The target is a DUF5071 domain-containing protein from Paenibacillus, and the sequence used here may be just one domain of it. Its binding site is mostly helical, mixing aliphatic and aromatic side chains with several charged ones.

Target sequence: MAAGYKLAYSRKVCNLLLTVPKETVPYVAEVLNGGDDIWKEWCLQCYVSQLPEEFRHPLETQIQRIAYNPTKGEELEEVHITARELLKDFS

The starting design is a 93-residue minibinder that meets this site with two helices.

Starting sequence: QEDEDDEDEERILKKAEKLGDIILEILKIIKDIDTEDEEAKEVKKIFINVLIGILFKAQRRLIKIWYRRDRRRRRRRRRKELEEEEKKKKKKK

Predicted starting complex, target first:
């Protein structure tokens, strides 16, 4: 999705949230367990992609599930593709 | 009508972004408060969690508005492409 204006603001939000990962990671974990696939895609693309390794562990099980056993909604929003790309970087 | 919806959503996006900037500035101030008092540390943690929750809710809404606009733009382009194809077919007859 080409959203230059949107991407710049999203990066501002992500950059701040990345300064408080202990407080933010539980919210992202809850998103990945939920049913809002557009929101999942944003969290993976903007937040998790830049999350330091030491904070990734609570999210790994859900990212693996999305990558290899996605719901129909997650497939439609291409969340599983993003999850697979993240797992490459995790390894 | 679709053009009016896009303008209304752009106004909503701008207002939400301005409110989000305020929340971001408040979060910057609060997270940098350094204290050795354990009760104050706990209050700070609660405050940060409240503000993160508000910021998440606002960001989620912005993303949803953007996604709907992007879908409408793609549908408009596809309709124009189909109309051009029909015109070309009629000219060949």
């Amino acid at each position: 999705m080409a959203a230059g204006y949107k991407l710049a603001y999203s990066r501002k939000v992500c950059n701040l949230l990345l300064t408080v990962p202990k407080e933010t990671v539980p919210y992202v974990a809850e998103v990945l367990n939920g049913g809002d696939d557009i929101w999942k895609e944003w969290c993976l693309q903007c937040y998790v992609s830049q999350l330091p390794e030491e904070f990734r562990h609570p999210l790994e099980t859900q990212i693996q599930r999305i990558a290899y056993n996605p719901t129909k909604g997650e497939e439609l929003e291409e969340v599983h593709i993003t999850a697979r790309e993240l797992l490459k970087d995790f390894s | 009508q679709e053009d009016e919806d896009d303008e209304d959503e752009e106004r909503i996006l701008k207002k939400a972004e301005k409110l989000g900037d305020i929340i971001l500035e408040i979060l910057k101030i609060i997270k940098d408060i350094d204290t050795e008092d354990e009760e104050a540390k706990e209050v700070k943690k609660i405050f940060i969690n409240v503000l993160i929750g508000i910021l998440f809710k606002a960001q989620r809404r912005l993303i949803k508005i953007w996604y709907r606009r992007d879908r409408r733009r793609r549908r408009r382009r596809r309709r124009k492409e189909l109309e051009e194809e029909e015109k070309k077919k009629k000219k060949k007859k």

Each variant is compared with the parent sequence, the best design up to that point, and every edit is in the binder. All structures and binding changes here are computed, and none has been checked by measurement.

## Variant 1: Leu24, Phe56, Trp66

What do p.Leu24Gln, p.Phe56Val and p.Trp66Gln do together?

Prediction: The variant binds far more weakly. In the parent sequence, binder Leu24 rests on target Lys12, Val13 and Leu16, while binder Phe56 touches target Leu17, Thr24, Tyr27 and Trp39. Binder Trp66 has no stable partner. No reliable complex emerges, perhaps because one hydrophobic contact turns polar and another shrinks.

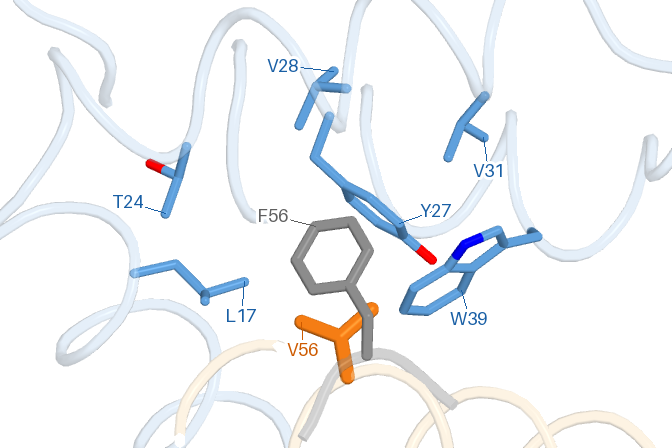
The p.Phe56Val edit near target Leu17, Tyr27 and Trp39, with the old side chain gray, the new one orange and target residues blue. Each close-up shows one of several predicted models, with close polar atoms joined by dashes; the text goes by what most predictions agree on, which may be fewer bonds.

## Variant 2: Ile48, Leu62, Ile63

How does the binder respond to p.Ile48Arg, p.Leu62Phe and p.Ile63Arg?

Prediction: The modelled interface deteriorates sharply. The original side chains meet target Glu23, Tyr9 and Trp42, respectively, and the variant has no dependable placement. Burying arginine's charge could be costly, but the three effects cannot be separated.

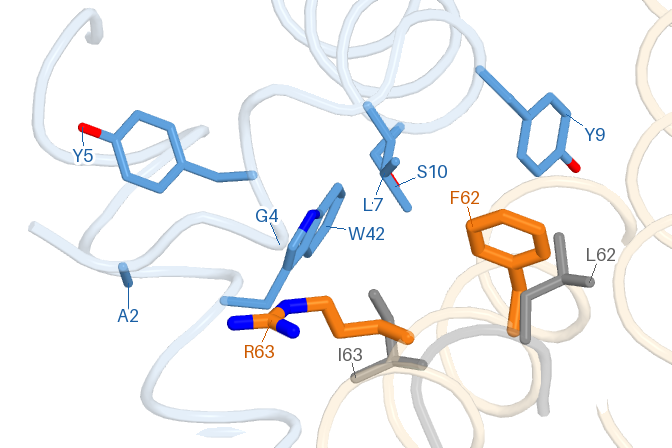
The p.Ile63Arg and p.Leu62Phe edits with target Tyr9 and Trp42.

## Variant 3: Leu24, Ile52

What follows from p.Leu24Pro and p.Ile52Asn?

Prediction: The effect is strongly negative, and the binding geometry becomes uncertain. Proline may disrupt the first helix where it meets target Val13 and Leu16. Asparagine puts a polar amide where isoleucine lies against target Leu17, Glu23 and Tyr27.

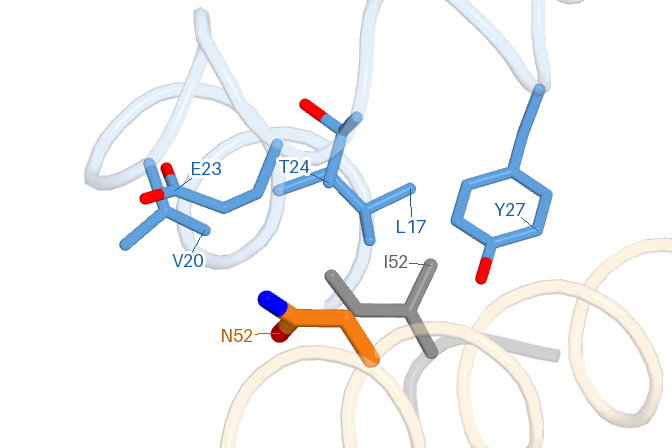
The p.Ile52Asn edit amid target Leu17, Glu23 and Tyr27.

## Variant 4: Leu24, Lys64

What happens with p.Leu24Asn and p.Lys64Leu?

Prediction: The pair greatly diminishes binding. Binder Lys64 forms a salt bridge with target Asp36 and touches target Ile38. Leucine cannot keep that bridge, and asparagine probably suits the hydrophobic patch under binder position 24 poorly. The model finds no clear fit.

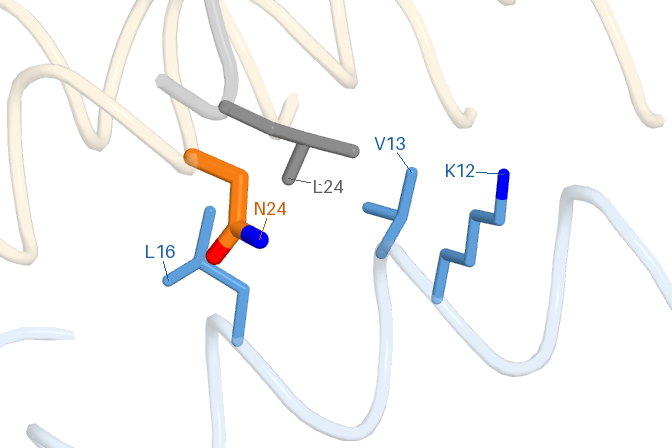
The p.Leu24Asn edit facing target Lys12, Val13 and Leu16.

## Variant 5: Glu17

What does p.Glu17Gln do alone?

Prediction: This variant binds more weakly. Binder Glu17 leans on target Tyr9, and glutamine keeps its shape while removing its charge. The arrangement of the complex becomes doubtful, which that contact does not explain.

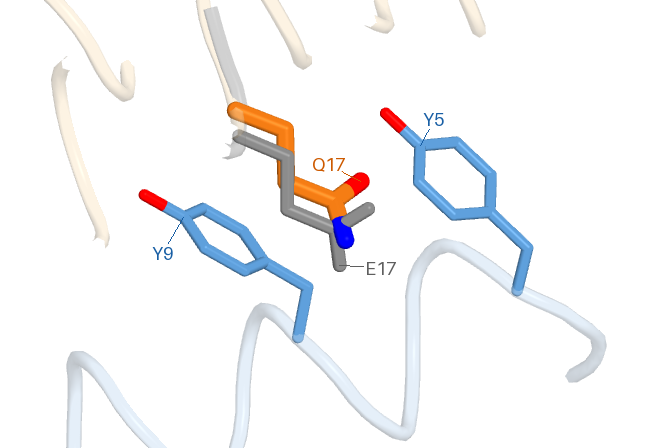
The p.Glu17Gln edit beside target Tyr5 and Tyr9.

## Variant 6: Ile52, Gln59

How do p.Ile52Glu and p.Gln59Val fare?

Prediction: Binding is much weaker, with no trustworthy structure for the pair of proteins. Binder Gln59 hydrogen-bonds to target Ser10 and nestles against target Val13, Trp39 and Trp42. Valine cannot make that bond, while glutamate at binder position 52 may be repelled by target Glu23.

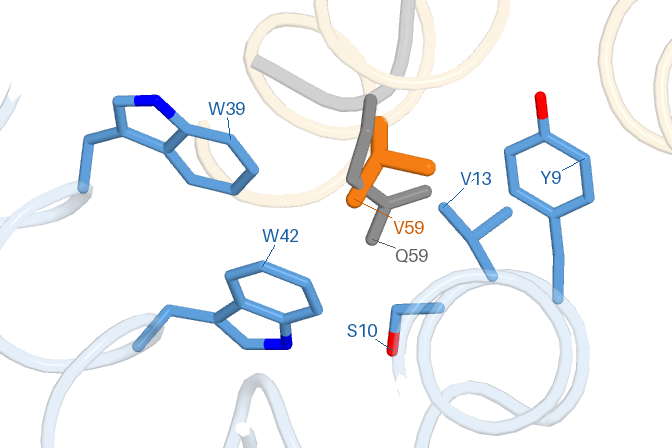
The p.Gln59Val edit with target Ser10, Val13, Trp39 and Trp42.

## Variant 7: Phe56

What is the effect of p.Phe56Tyr?

Prediction: The modelled interface deteriorates severely. Tyrosine adds only a hydroxyl to the ring lying among target Leu17, Tyr27 and Trp39, yet the binder no longer docks convincingly. This pocket may lack room or a hydrogen-bond partner for the extra group.

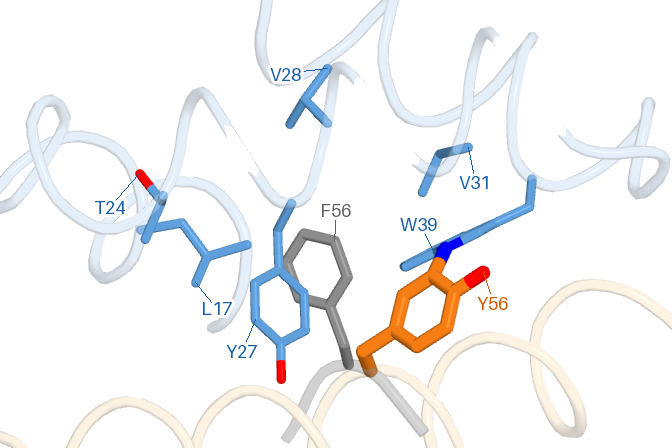
The p.Phe56Tyr edit among target Leu17, Tyr27, Val31 and Trp39.

## Variant 8: Ile63, Lys64

What comes of p.Ile63Leu with p.Lys64Ala?

Prediction: The effect is negative, and the binder's position is unresolved. Leucine reshapes the side chain that meets target Trp42, and alanine gives up the salt bridge to target Asp36. Either could be responsible. After all these variants, the starting design remains the parent sequence.

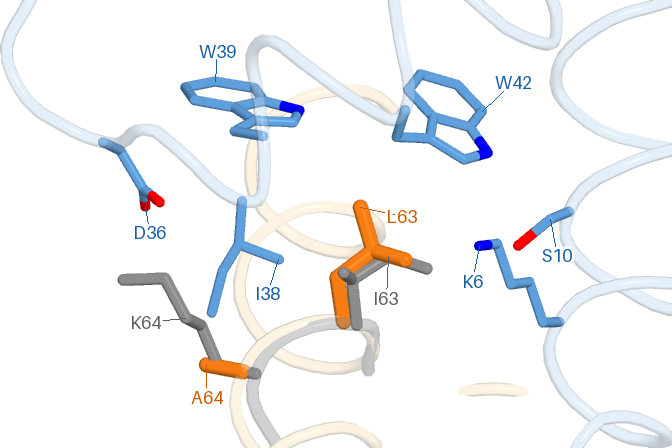
The p.Ile63Leu and p.Lys64Ala edits near target Asp36, Ile38 and Trp42.

## Variant 9: Leu62

What does p.Leu62Phe do by itself?

Prediction: It boosts binding and is carried forward. Like leucine, phenylalanine sits against target Tyr9, but its broad ring may suit that aromatic neighbor better. Binder Ile52 also picks up target Val20. In hindsight, the loss in variant 2 probably involves one or both arginines.

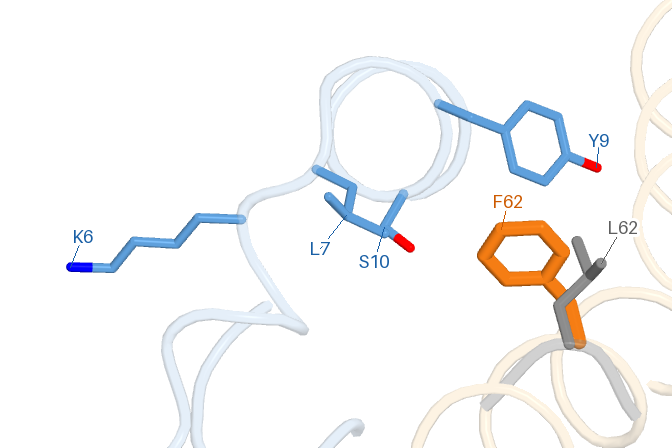
The p.Leu62Phe edit next to target Leu7 and Tyr9.

## Variant 10: Ile48, Lys90, Lys93

Where do p.Ile48Leu, p.Lys90Glu and p.Lys93Gln lead?

Prediction: The variant binds more tightly, and all three edits join the parent sequence. Binder Ile48 only grazes target Glu23, and none of the new side chains holds a lasting contact. Binder Ile63 now reaches target Gly4, but the contacts offer little explanation for the gain.

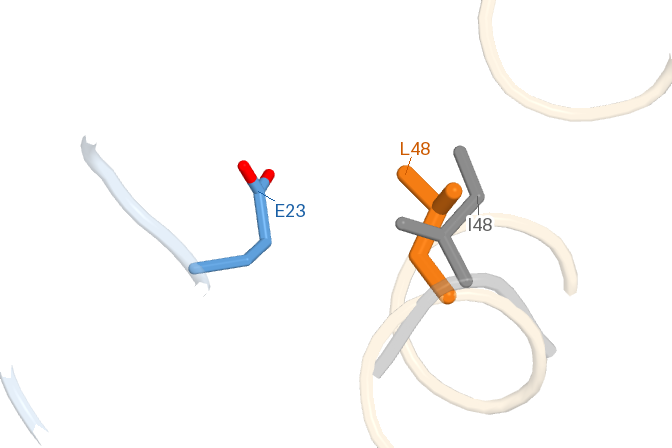
The p.Ile48Leu edit with target Glu23.

## Variant 11: Asp6, Ala16, Ile33

What about p.Asp6Met, p.Ala16Phe and p.Ile33Leu?

Prediction: Binding is essentially unchanged, so the parent sequence stays. Binder positions 6 and 33 make no consistent contact, and position 16 merely brushes target Tyr9 with either side chain. The hydrogen bond from binder Tyr67 to target Glu77 disappears without an evident net cost.

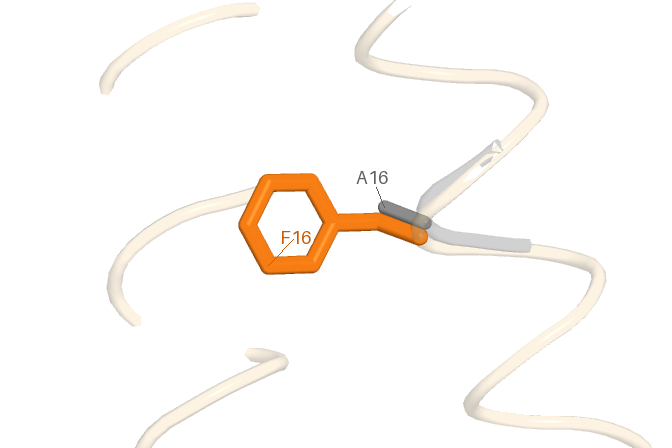
The p.Ala16Phe edit, with no target residue close enough to draw.

## Variant 12: Ala16, Glu17, Leu24

How do p.Ala16Asn, p.Glu17Leu and p.Leu24Ala play out?

Prediction: They diminish binding and are dropped. Binder Asn16 stays peripheral, and binder Leu17 touches target Tyr5 as well as Tyr9. Binder Ala24, however, loses target Lys12 and Val13 and hardly reaches Leu16, a plausible cause of the decline. Nearby, binder Leu13, Phe62 and Trp66 gain target Lys6, while contacts with target Ala3, Gly4 and Leu7 are lost.

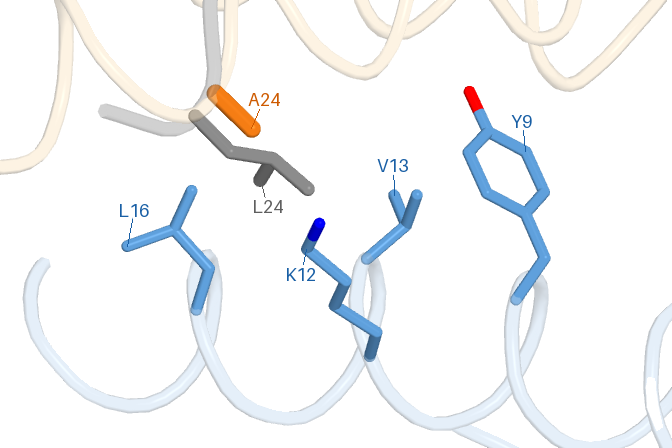
The p.Leu24Ala edit opposite target Lys12, Val13 and Leu16.

## Variant 13: Ala16, Gly53, Phe56

What results from p.Ala16Gly, p.Gly53Ser and p.Phe56Thr?

Prediction: The effect is heavily negative, leaving no credible bound structure. Binder Ala16 and Gly53 only skim target Tyr9 and Tyr27, respectively. Binder Phe56 by now contacts target Leu17, Tyr27, Val28, Val31, Trp39 and Cys43. Small, polar threonine seems unlikely to fill that pocket, though the other edits may contribute.

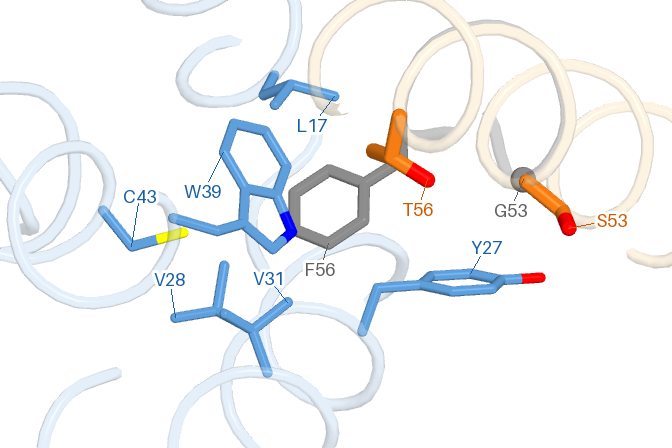
The p.Phe56Thr and p.Gly53Ser edits near target Leu17, Tyr27 and Trp39.

## Variant 14: Ala16, Asp21

What do p.Ala16Phe and p.Asp21Glu do as a pair?

Prediction: The modelled interface improves, and both edits are kept. Binder Glu21 preserves the salt bridge to target Lys12, perhaps more comfortably with its longer reach, while binder Phe16 remains marginal against target Tyr9. Target Glu77 trades its hydrogen bond with binder Tyr67 for a salt bridge with binder Arg71. Variant 11 hints that p.Ala16Phe does little, but neither edit is tested alone.

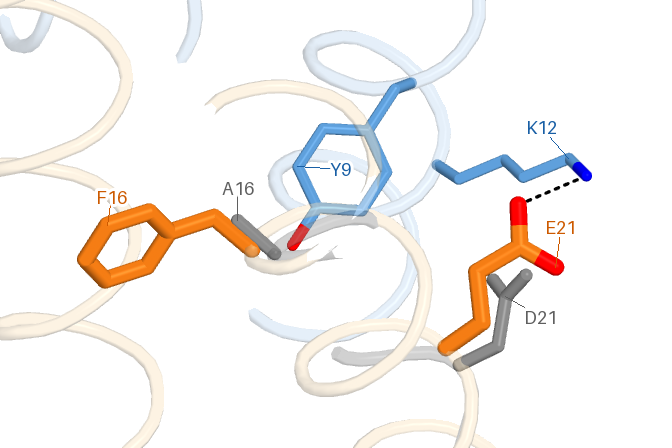
The p.Asp21Glu and p.Ala16Phe edits with target Tyr9 and Lys12.

## Variant 15: Asp6, Leu13, Lys64

How does binding change with p.Asp6Met, p.Leu13Ile and p.Lys64His?

Prediction: The variant binds more weakly and is set aside. In the current parent sequence, none of these positions has a persistent partner. Binder Met6 still has none, but binder Ile13 reaches target Lys6, and binder His64 hydrogen-bonds to target Asp36 and touches Ile38. Binder Tyr67 also regains its bond to target Glu77. These added contacts leave the loss unexplained.

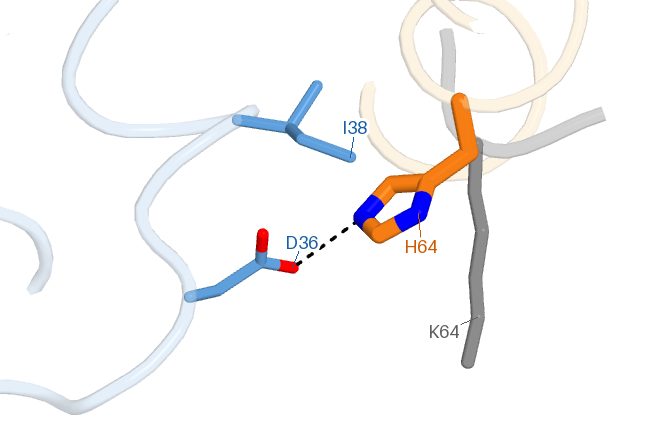
The p.Lys64His edit beside target Asp36 and Ile38.

## Variant 16: Glu17, Ile52, Ile63

What is the outcome of p.Glu17Asp, p.Ile52Ala and p.Ile63Val?

Prediction: Binding diminishes steeply, and no well-defined complex forms in the model. Each edit shortens an interface side chain, respectively facing target Tyr9, the target patch around Leu17 and Tyr27, and target Trp42. Together they probably leave gaps.

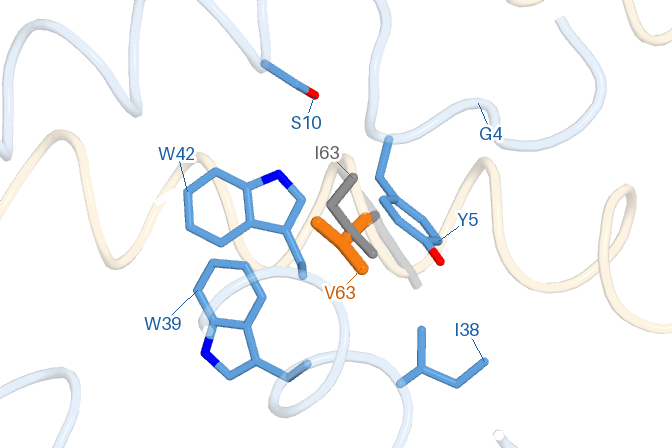
The p.Ile63Val edit near target Ile38, Trp39 and Trp42.

## Variant 17: Phe56, Gln59, Ile63

What happens under p.Phe56Leu, p.Gln59Leu and p.Ile63Gly?

Prediction: The variant binds much more weakly and cannot be placed with certainty. The edits remove the ring beside target Trp39, the amide that bonds to target Ser10 and the side chain against target Trp42. Both leucines are hydrophobic, but shape and hydrogen bonding may matter too, and glycine could loosen the helix.

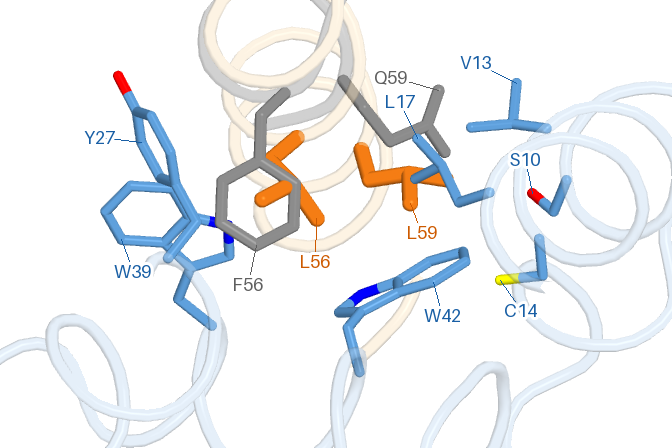
The p.Phe56Leu and p.Gln59Leu edits with target Ser10, Tyr27, Trp39 and Trp42.

## What the predictions favor

The best design is variant 14, carrying p.Ala16Phe, p.Asp21Glu, p.Ile48Leu, p.Leu62Phe, p.Lys90Glu and p.Lys93Gln. It is predicted to bind far more tightly than the starting design, with a confidently modelled interface.

Final sequence: QEDEDDEDEERILKKFEKLGEIILEILKIIKDIDTEDEEAKEVKKIFLNVLIGILFKAQRRFIKIWYRRDRRRRRRRRRKELEEEEKKKEKKQ

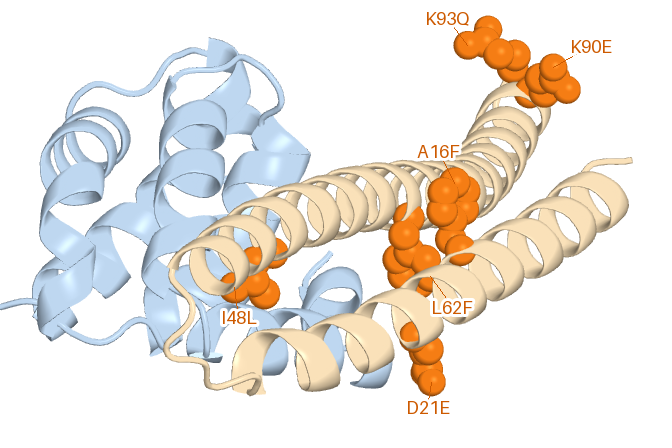
The final complex, with the target pale blue, the binder pale orange and side chains that differ from the start as orange spheres.

The predictions favor a closely fitted hydrophobic core: binder Leu24 on target Val13 and Leu16, binder Ile52 on target Leu17 and Tyr27, binder Phe56 in the pocket by target Trp39, and binder Ile63 on target Trp42. Phenylalanine at binder position 62, against target Tyr9, is the only gain traced to a single edit.

Around that core, the favored design keeps binder Gln59's amide for target Ser10 and binder Glu17 beside target Tyr9. It also pairs opposite charges, with binder Glu21, Arg60 and Arg71 meeting target Lys12, Asp36 and Glu77, respectively.

The models argue against shrinking the core side chains or making them polar, although most of that evidence comes from combined edits. Even the conservative p.Phe56Tyr and p.Glu17Gln are each predicted to weaken binding, and extra contacts at the rim do not guarantee a predicted gain.